# Shaping a nanobody against Cullin-associated NEDD8-dissociated protein 1

The target was Cullin-associated NEDD8-dissociated protein 1 from Mesangiospermae, possibly a single domain of it.

Target sequence: MSLPDHYDVKMPCHLILSKLADKCPSAVLAVLDSLVDPLQKTINFKPKQDAVKQEVDRNEDMIRSALRAIASLNRISGGDCSHKFKNLMTEISRSPALSEKYYSIRNE

Starting nanobody, numbered sequentially along the chain: QVQLQESGGGLVQAGGSLRLSCAASGSSFSPVAMGWYRQAPGKQREFVAISLGDLLLYAGSVKGRFTISRDNAKNTVYLQMNSLEPEDTAVYYCNVFIGTNEYWGQGTQVTVSA

In silico complex, binder last:
């Protein structure tokens, strides 16, 4: 089970996942472990050092959409669900760049 | 203009099966997610199942009895409902996402008699 990888579909999938977390939290929690790896890959993707501004901005938008989905998942998990998801949250908390973006999103 | 056509509802005895269909038309883009909600009389609409890409999600009350599937060539989602119980009696609504826009069908009645 995986999330789509295409740029045009990936951000809508993050948004839909956030909406499903609100509407059907138990169903989303049942698949939480399968969501971790694609989300982790997305927030850790780094454009090439010589990437142009448009590419950097698109990647920032992608990271933010993934972090919004992660925030929705964290909200419904109650913090006591999957070890795999807990490890993702720990990774975010230990990265100053990701942590800053994550908590800015949570305060929206 | 997006349109959703639901079919396959009806009356069935407990223990029986039904297959619901919902076809999306009127858009050049394939749906990102397609699924089903249901509403019994006097109750709030509740989640049943959704297909989001390859990800399939089910409400706990239907898991193991219901199967969601898609035919992407036809932009159609199906709900195979087995081992039906009177508690499954409801109007079933198709729910579709094209991009980030959400669409709802008109509903199809499923009635499960004891």
């Amino acid at each position: 089970m995986s999330l789509p990888d295409h740029y045009d579909v990936k951000m809508p999938c993050h948004l839909i996942l956030s909406k499903l977390a609100d509407k059907c939290p138990s169903a989303v929690l049942a698949v939480l472990d399968s969501l971790v790896d694609p989300l982790q890959k997305t927030i850790n993707f780094k454009p090439k050092q010589d990437a142009v501004k448009q590419e950097v901005d698109r990647n920032e938008d992608m990271i933010r959409s993934a972090l919004r989905a992660i925030a929705s998942l964290n909200r419904i998990s109650g913090g006591d669900c999957s070890h795999k998801f807990k490890n993702l949250m720990t990774e975010i908390s230990r990265s100053p760049a990701l942590s800053e973006k994550y908590y800015s999103i949570r305060n929206e | 203009q997006v349109q959703l056509q639901e079919s396959g509802g009806g009356l069935v005895q407990a223990g029986g099966s039904l297959r619901l269909s919902c076809a999306a038309s009127g858009s050049s883009f394939s749906p990102v997610a397609m699924g089903w909600y249901r509403q019994a009389p006097g109750k709030q609409r509740e989640f049943v199942a959704i297909s989001l890409g390859d990800l399939l999600l089910y409400a706990g009350s239907v898991k193991g009895r219901f199967t969601i599937s898609r035919d992407n060539a036809k932009n159609t989602v199906y709900l195979q409902m087995n081992s039906l119980e009177p508690e499954d009696t409801a109007v079933y609504y198709c729910n579709v996402f094209i991009g980030t826009n959400e669409y709802w069908g008109q509903g199809t009645q499923v009635t499960v008699s004891a």

All structures and binding effects described here were computed, not measured.

## Across the three binding loops

The first trial made four mutations in the starting nanobody: A33Q, D54S, L55F and F97L. With these in place, it was predicted to bind far worse. Originally, the binder's A33 in CDR1 and F97 in CDR3 both rested on target I16, with F97 also reaching K19. In CDR2, L55 lay against target M1 and V31, while D54 grazed M1 and S2. The variant could not be placed reliably, so no single mutation could be blamed. The starting design remained the baseline, the best design so far.

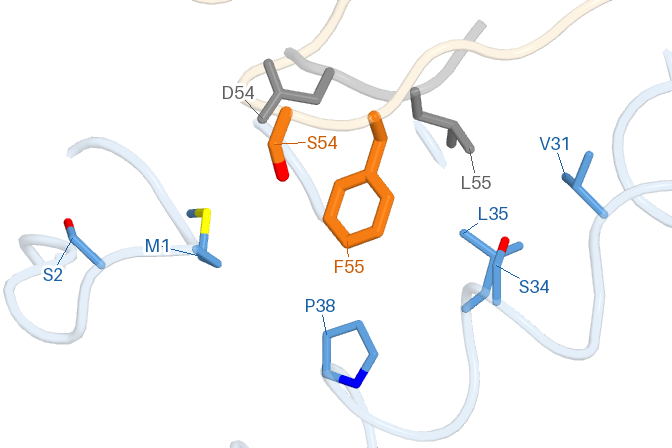
L55F and D54S near target M1, S2 and V31, with old side chains in gray, new ones in orange and target residues in blue. Each close-up shows one of several predicted models, with close polar atoms joined by dashes; a bond that most other predictions lack is treated as absent in the text.

Combining A33P, L52I, L56F and E102V sharply reduced predicted affinity. In the baseline, binder A33 and L52 shared target I16, L52 also met C13, and L56 only brushed the surface. Binder E102 formed a salt bridge with target K23. Valine cannot pair with that charge, and proline may have strained the backbone, but the variant gave no trustworthy structure to test either idea.

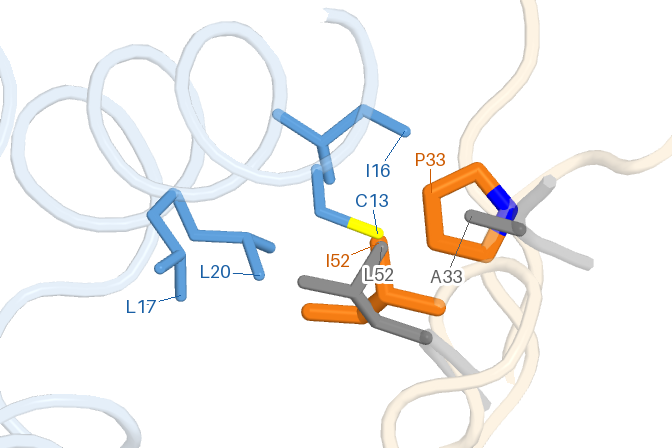
L52I and A33P beside target C13, I16, L17 and L20.

## CDR3 position 100 and the CDR2 contacts

T100Y, in CDR3, produced a binder predicted to be tighter than the baseline. Threonine had touched P12 and L15 on a target helix, and tyrosine kept both while extending to M11. Its broad ring probably covered this nonpolar patch better than a short side chain could. Although binder L55 slipped off target V31, the mutation was carried forward into a new baseline.

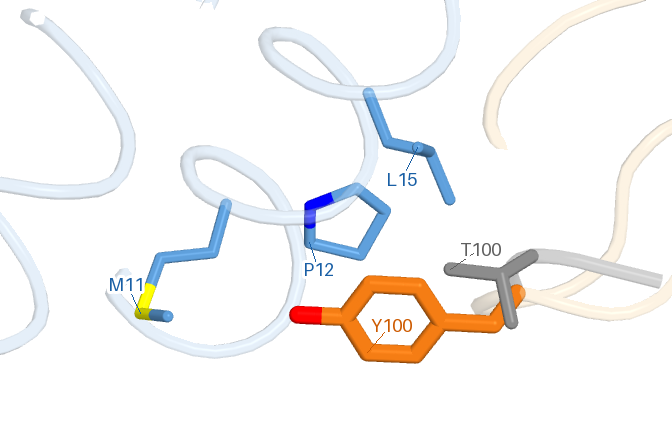
T100Y beside target M11, P12 and L15.

In the Y100W variant, modelled binding was weaker than in that baseline. Tryptophan touched the same target residues, M11, P12 and L15, but elsewhere binder I50 lost target L20 and binder L57 lost target A27. Accommodating the larger ring may have nudged the whole nanobody out of position.

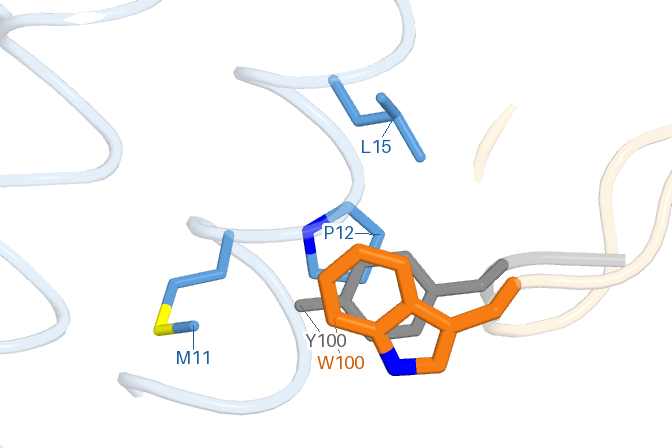
Y100W beside target M11, P12 and L15.

With V32P, L52E, Y58H and Y100H together, the nanobody was expected to bind far worse. Binder V32 had sat against target V9 and I16, and binder L52 now lay on C13, I16 and L17. The binder's Y58 skimmed target A27, and its Y100 covered the patch around P12. No dependable binding geometry emerged. Placing a charged glutamate against nonpolar residues was a plausible cause, though the other mutations could have contributed.

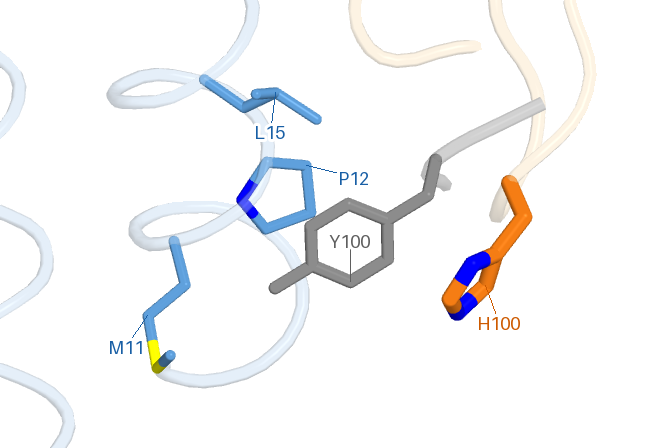
Y100H near target M11, P12 and L15, with the variant laid onto the earlier design's pose.

The set L52I, Y58L, G99S and Y100F lowered computed affinity. Isoleucine at 52 held target C13 and I16 but no longer reached L17, and binder V32 lost target I16. Positions 58 and 99 stayed marginal, while F100 kept tyrosine's partners. Isoleucine branches closer to the backbone than leucine and may have fitted the helix less well, but this trial did not isolate it.

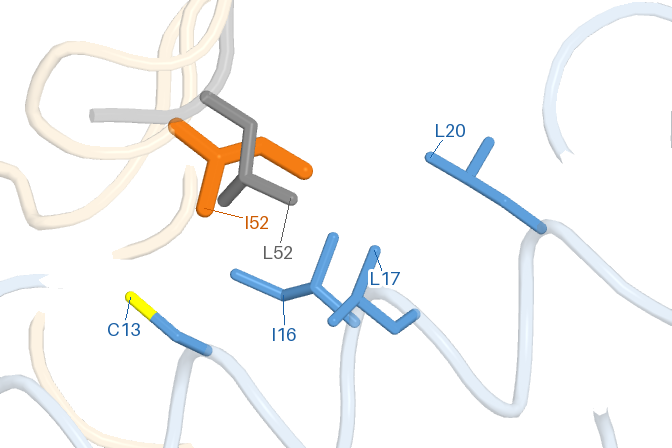
L52I beside target C13, I16, L17 and L20.

I50P on its own gave a far looser binder in the prediction. Proline still touched target L20, as isoleucine had. Binder A33 and L55 even gained contacts with target I16 and V31, respectively, while binder L57 lost target V28. These shifts did not explain so large a drop. Proline lacks a backbone amide hydrogen and may have disturbed the strand leading into the CDR2 loop.

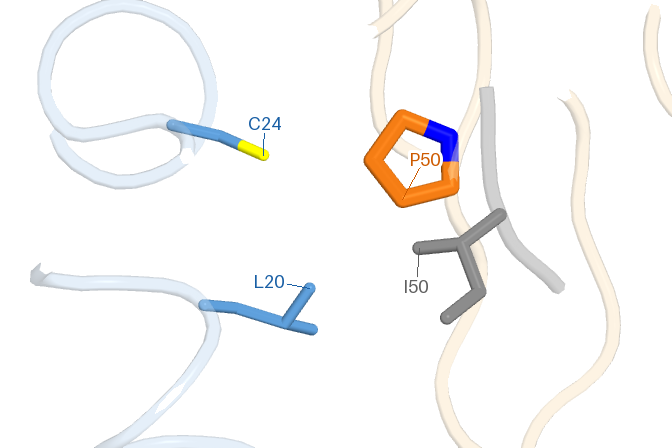
I50P beside target L20 and C24.

For the Y100L variant, the predicted interaction was weaker than the baseline's. Leucine retained target P12 and L15 but missed M11, just as the original threonine had. Hydrophobicity alone was apparently not enough here, and the reach of a flat ring seemed to matter.

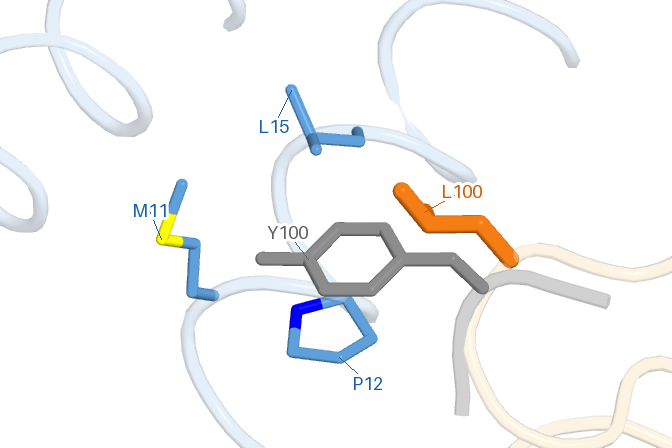
Y100L beside target M11, P12 and L15.

Carrying L55R, Y58F, F97A and G99L, the nanobody was predicted to bind far worse. Binder L55, Y58 and G99 had made only glancing contacts in the baseline, whereas F97 leaned on target I16 and K19. Cutting that ring back to a methyl group may have opened a gap. With four mutations and no reliable structure, that remained a guess.

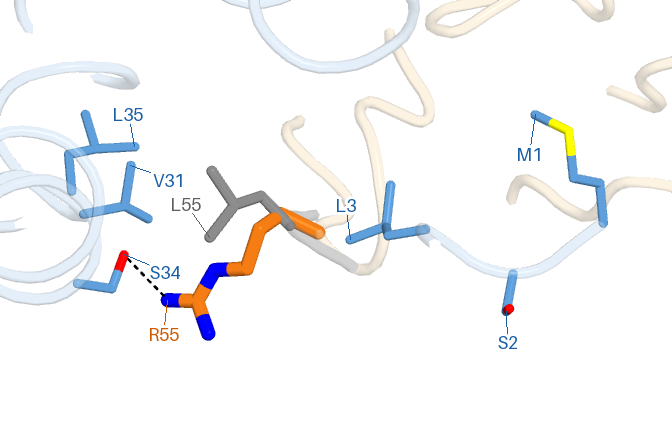
L55R near target M1, S2, L3, V31, S34 and L35.

Y100F alone was roughly neutral for predicted affinity, and the baseline kept its tyrosine. Phenylalanine covered the same target residues, M11, P12 and L15, suggesting that the ring did the work and the hydroxyl added little. It also suggested that the earlier loss with L52I, Y58L, G99S and Y100F involved at least one of the other three mutations.

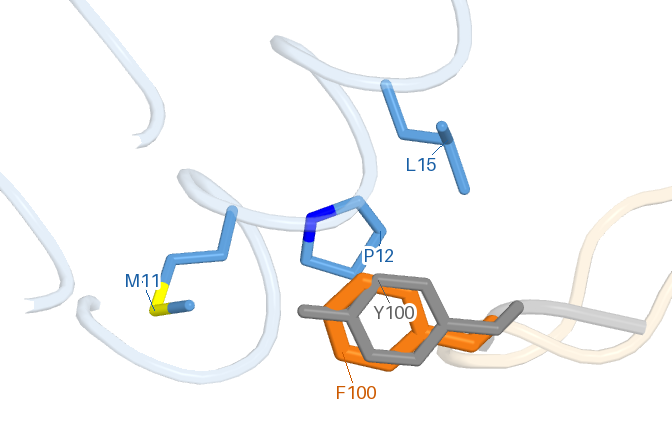
Y100F beside target M11, P12 and L15.

## Along the CDR2 loop

Pairing L52W with D54I yielded a binder modelled as far looser than the baseline. Binder L52 had nestled among target C13, I16 and L17, and binder D54 had hydrogen-bonded to target S2. Tryptophan may have been too bulky for the first site, and an isoleucine side chain cannot make the bond at the second. The variant's position on the target was uncertain, and the two effects could not be separated.

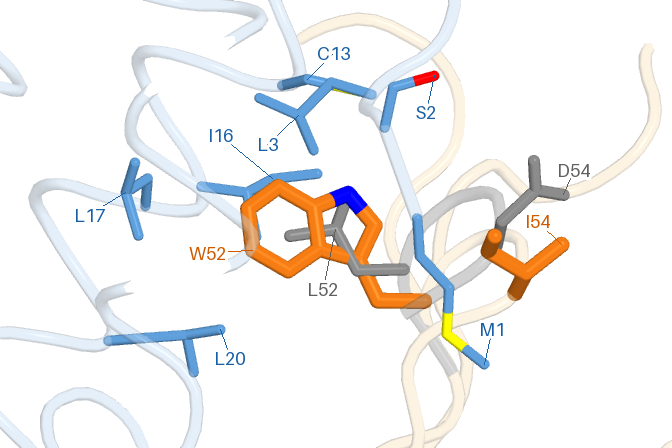
L52W and D54I near target S2, C13, I16 and L17.

In the L57N variant, computed binding was far weaker. Leucine had covered target A27, V28 and V31, a helical stretch of small nonpolar side chains. Asparagine is similar in size, but its amide would probably find few hydrogen-bond partners there to replace water. This mutation alone left the nanobody without a convincing fit.

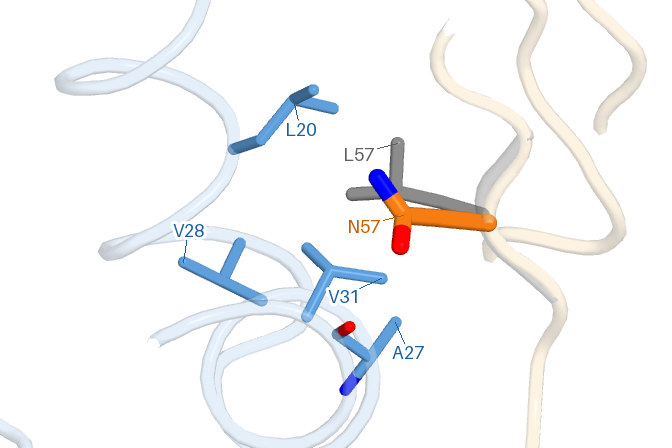
L57N near target L20, A27, V28 and V31, with the variant laid onto the earlier design's pose.

## CDR1 and CDR3 around target P12 and I16

With V32I and F97W in place, the nanobody was predicted to bind better. Isoleucine at 32 kept target V9 and I16 and added P12, while tryptophan at 97 lay on I16 and K19, as phenylalanine had. Both mutations enlarged a hydrophobic side chain already facing the helix, so they may have filled the space more snugly. Neither was tried alone, and both joined T100Y in the baseline.

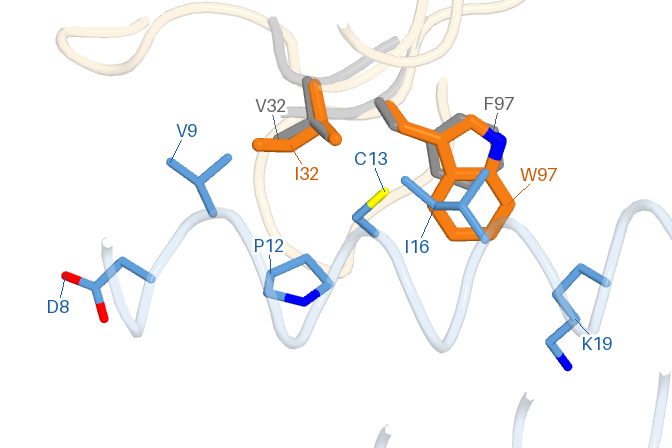
V32I and F97W beside target V9, P12, I16 and K19.

G99A left modelled affinity about where it was. Glycine had only skimmed target P12, and alanine made similarly faint contact with P12 and I16, while binder D54 stopped resting on target S2. There seemed to be room for a methyl group but little to gain from it, and G99 stayed.

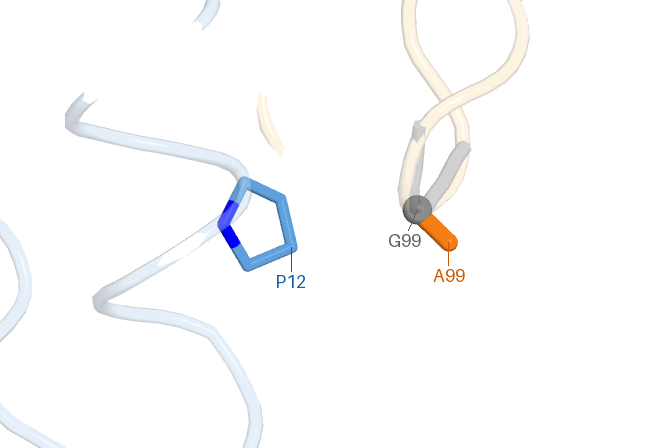
G99A beside target P12.

## The surface from target L20 to V31

The next trial combined F29S, S30G, I50T and L57I, and the result was a tighter predicted binder than the baseline. Positions 29 and 30 had no lasting contact with the target before or after. Threonine at 50 kept target L20, and isoleucine at 57 kept A27 and V31 while giving up V28. The binder's framework residue F47 gained target L20, and its D54 lost target S2.

The smaller residue at 50 may have let F47 approach, or the CDR1 mutations may have acted through loop shape. The contacts did not settle which mattered, and all four mutations entered the baseline.

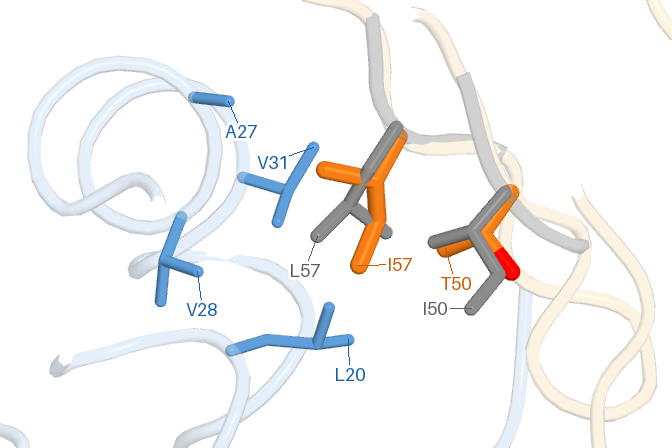
L57I and I50T beside target L20, A27, V28 and V31.

In the L56A variant, predicted binding was about as strong as in the new baseline. Both leucine and alanine merely brushed target V31, so this side chain probably contributed little to the interface. The mutation was not kept.

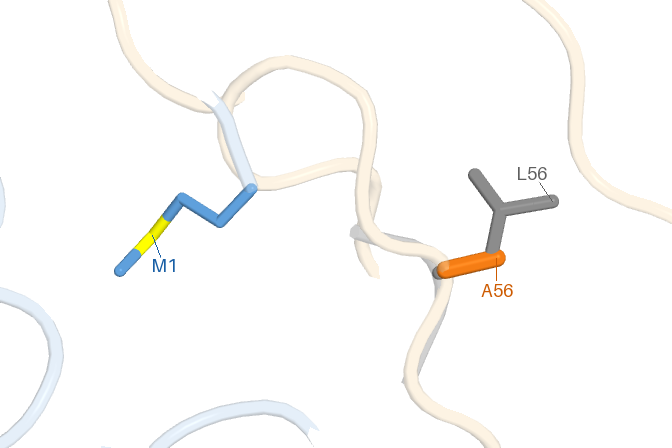
L56A shown with target M1.

With I57F, the nanobody was expected to bind about equally well. The ring retained target A27 and V31 and spread onto L17, L20 and V28. Meanwhile, binder I32 lost target C13 and binder L55 lost target V31. The local gains may have been offset by those losses, and I57 remained.

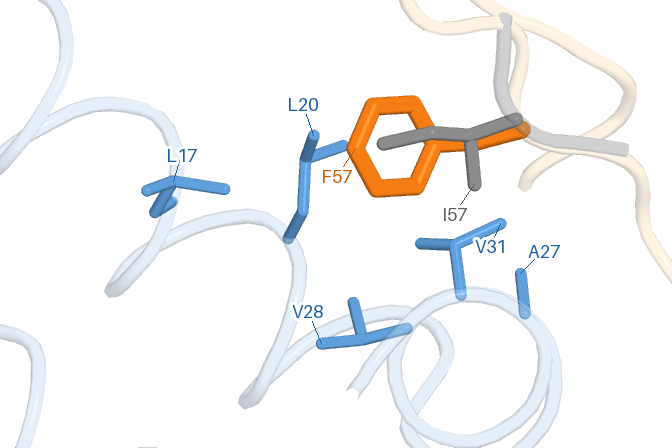
I57F beside target L17, L20, A27, V28 and V31.

## The whole interface

The best design carried F29S, S30G, V32I, I50T, L57I, F97W and T100Y. It was predicted to bind far better than the starting nanobody, and its interface was modelled with confidence.

Final sequence: QVQLQESGGGLVQAGGSLRLSCAASGSSSGPIAMGWYRQAPGKQREFVATSLGDLLIYAGSVKGRFTISRDNAKNTVYLQMNSLEPEDTAVYYCNVWIGYNEYWGQGTQVTVSA

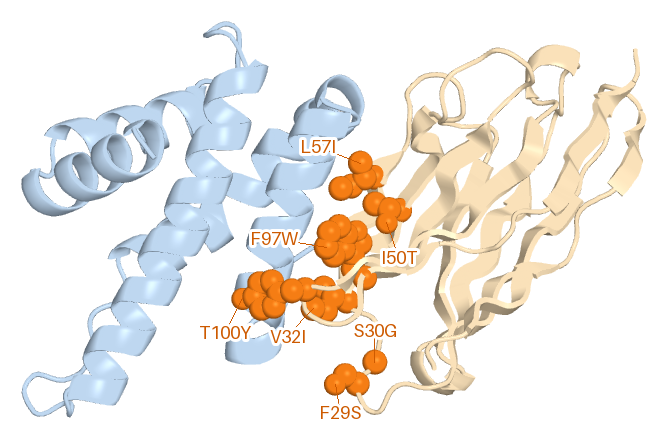
The final complex, with the target in pale blue, the binder in pale orange and side chains that differ from the start as orange spheres.

The predictions favored a largely hydrophobic binder surface, closely sized to the target's helices. The clearest preference was at binder position 100, where tyrosine or phenylalanine covered target M11, P12 and L15. Threonine and leucine did not reach M11, and tryptophan appeared too large. Position 57, facing target A27 and V31, suited a nonpolar residue such as leucine, isoleucine or phenylalanine.

Around target I16, the favored binder combined I32 and W97 with the original A33 and L52. Every variant that replaced A33 or L52 fared worse, although always alongside other mutations. Binder F47 and T50 shared target L20, and binder L55 covered target M1, V31 and L35. Target K23 met the ring of binder Y37 and the negative charge of E102. Positions 56 and 99 each tolerated alanine without benefit.

The predictions argued most directly against proline at 50 and polar asparagine at 57. More tentatively, since the evidence came from combined mutations, they disfavored charge or great bulk at 52, losing the aromatic ring at 97, and removing the acid at 102.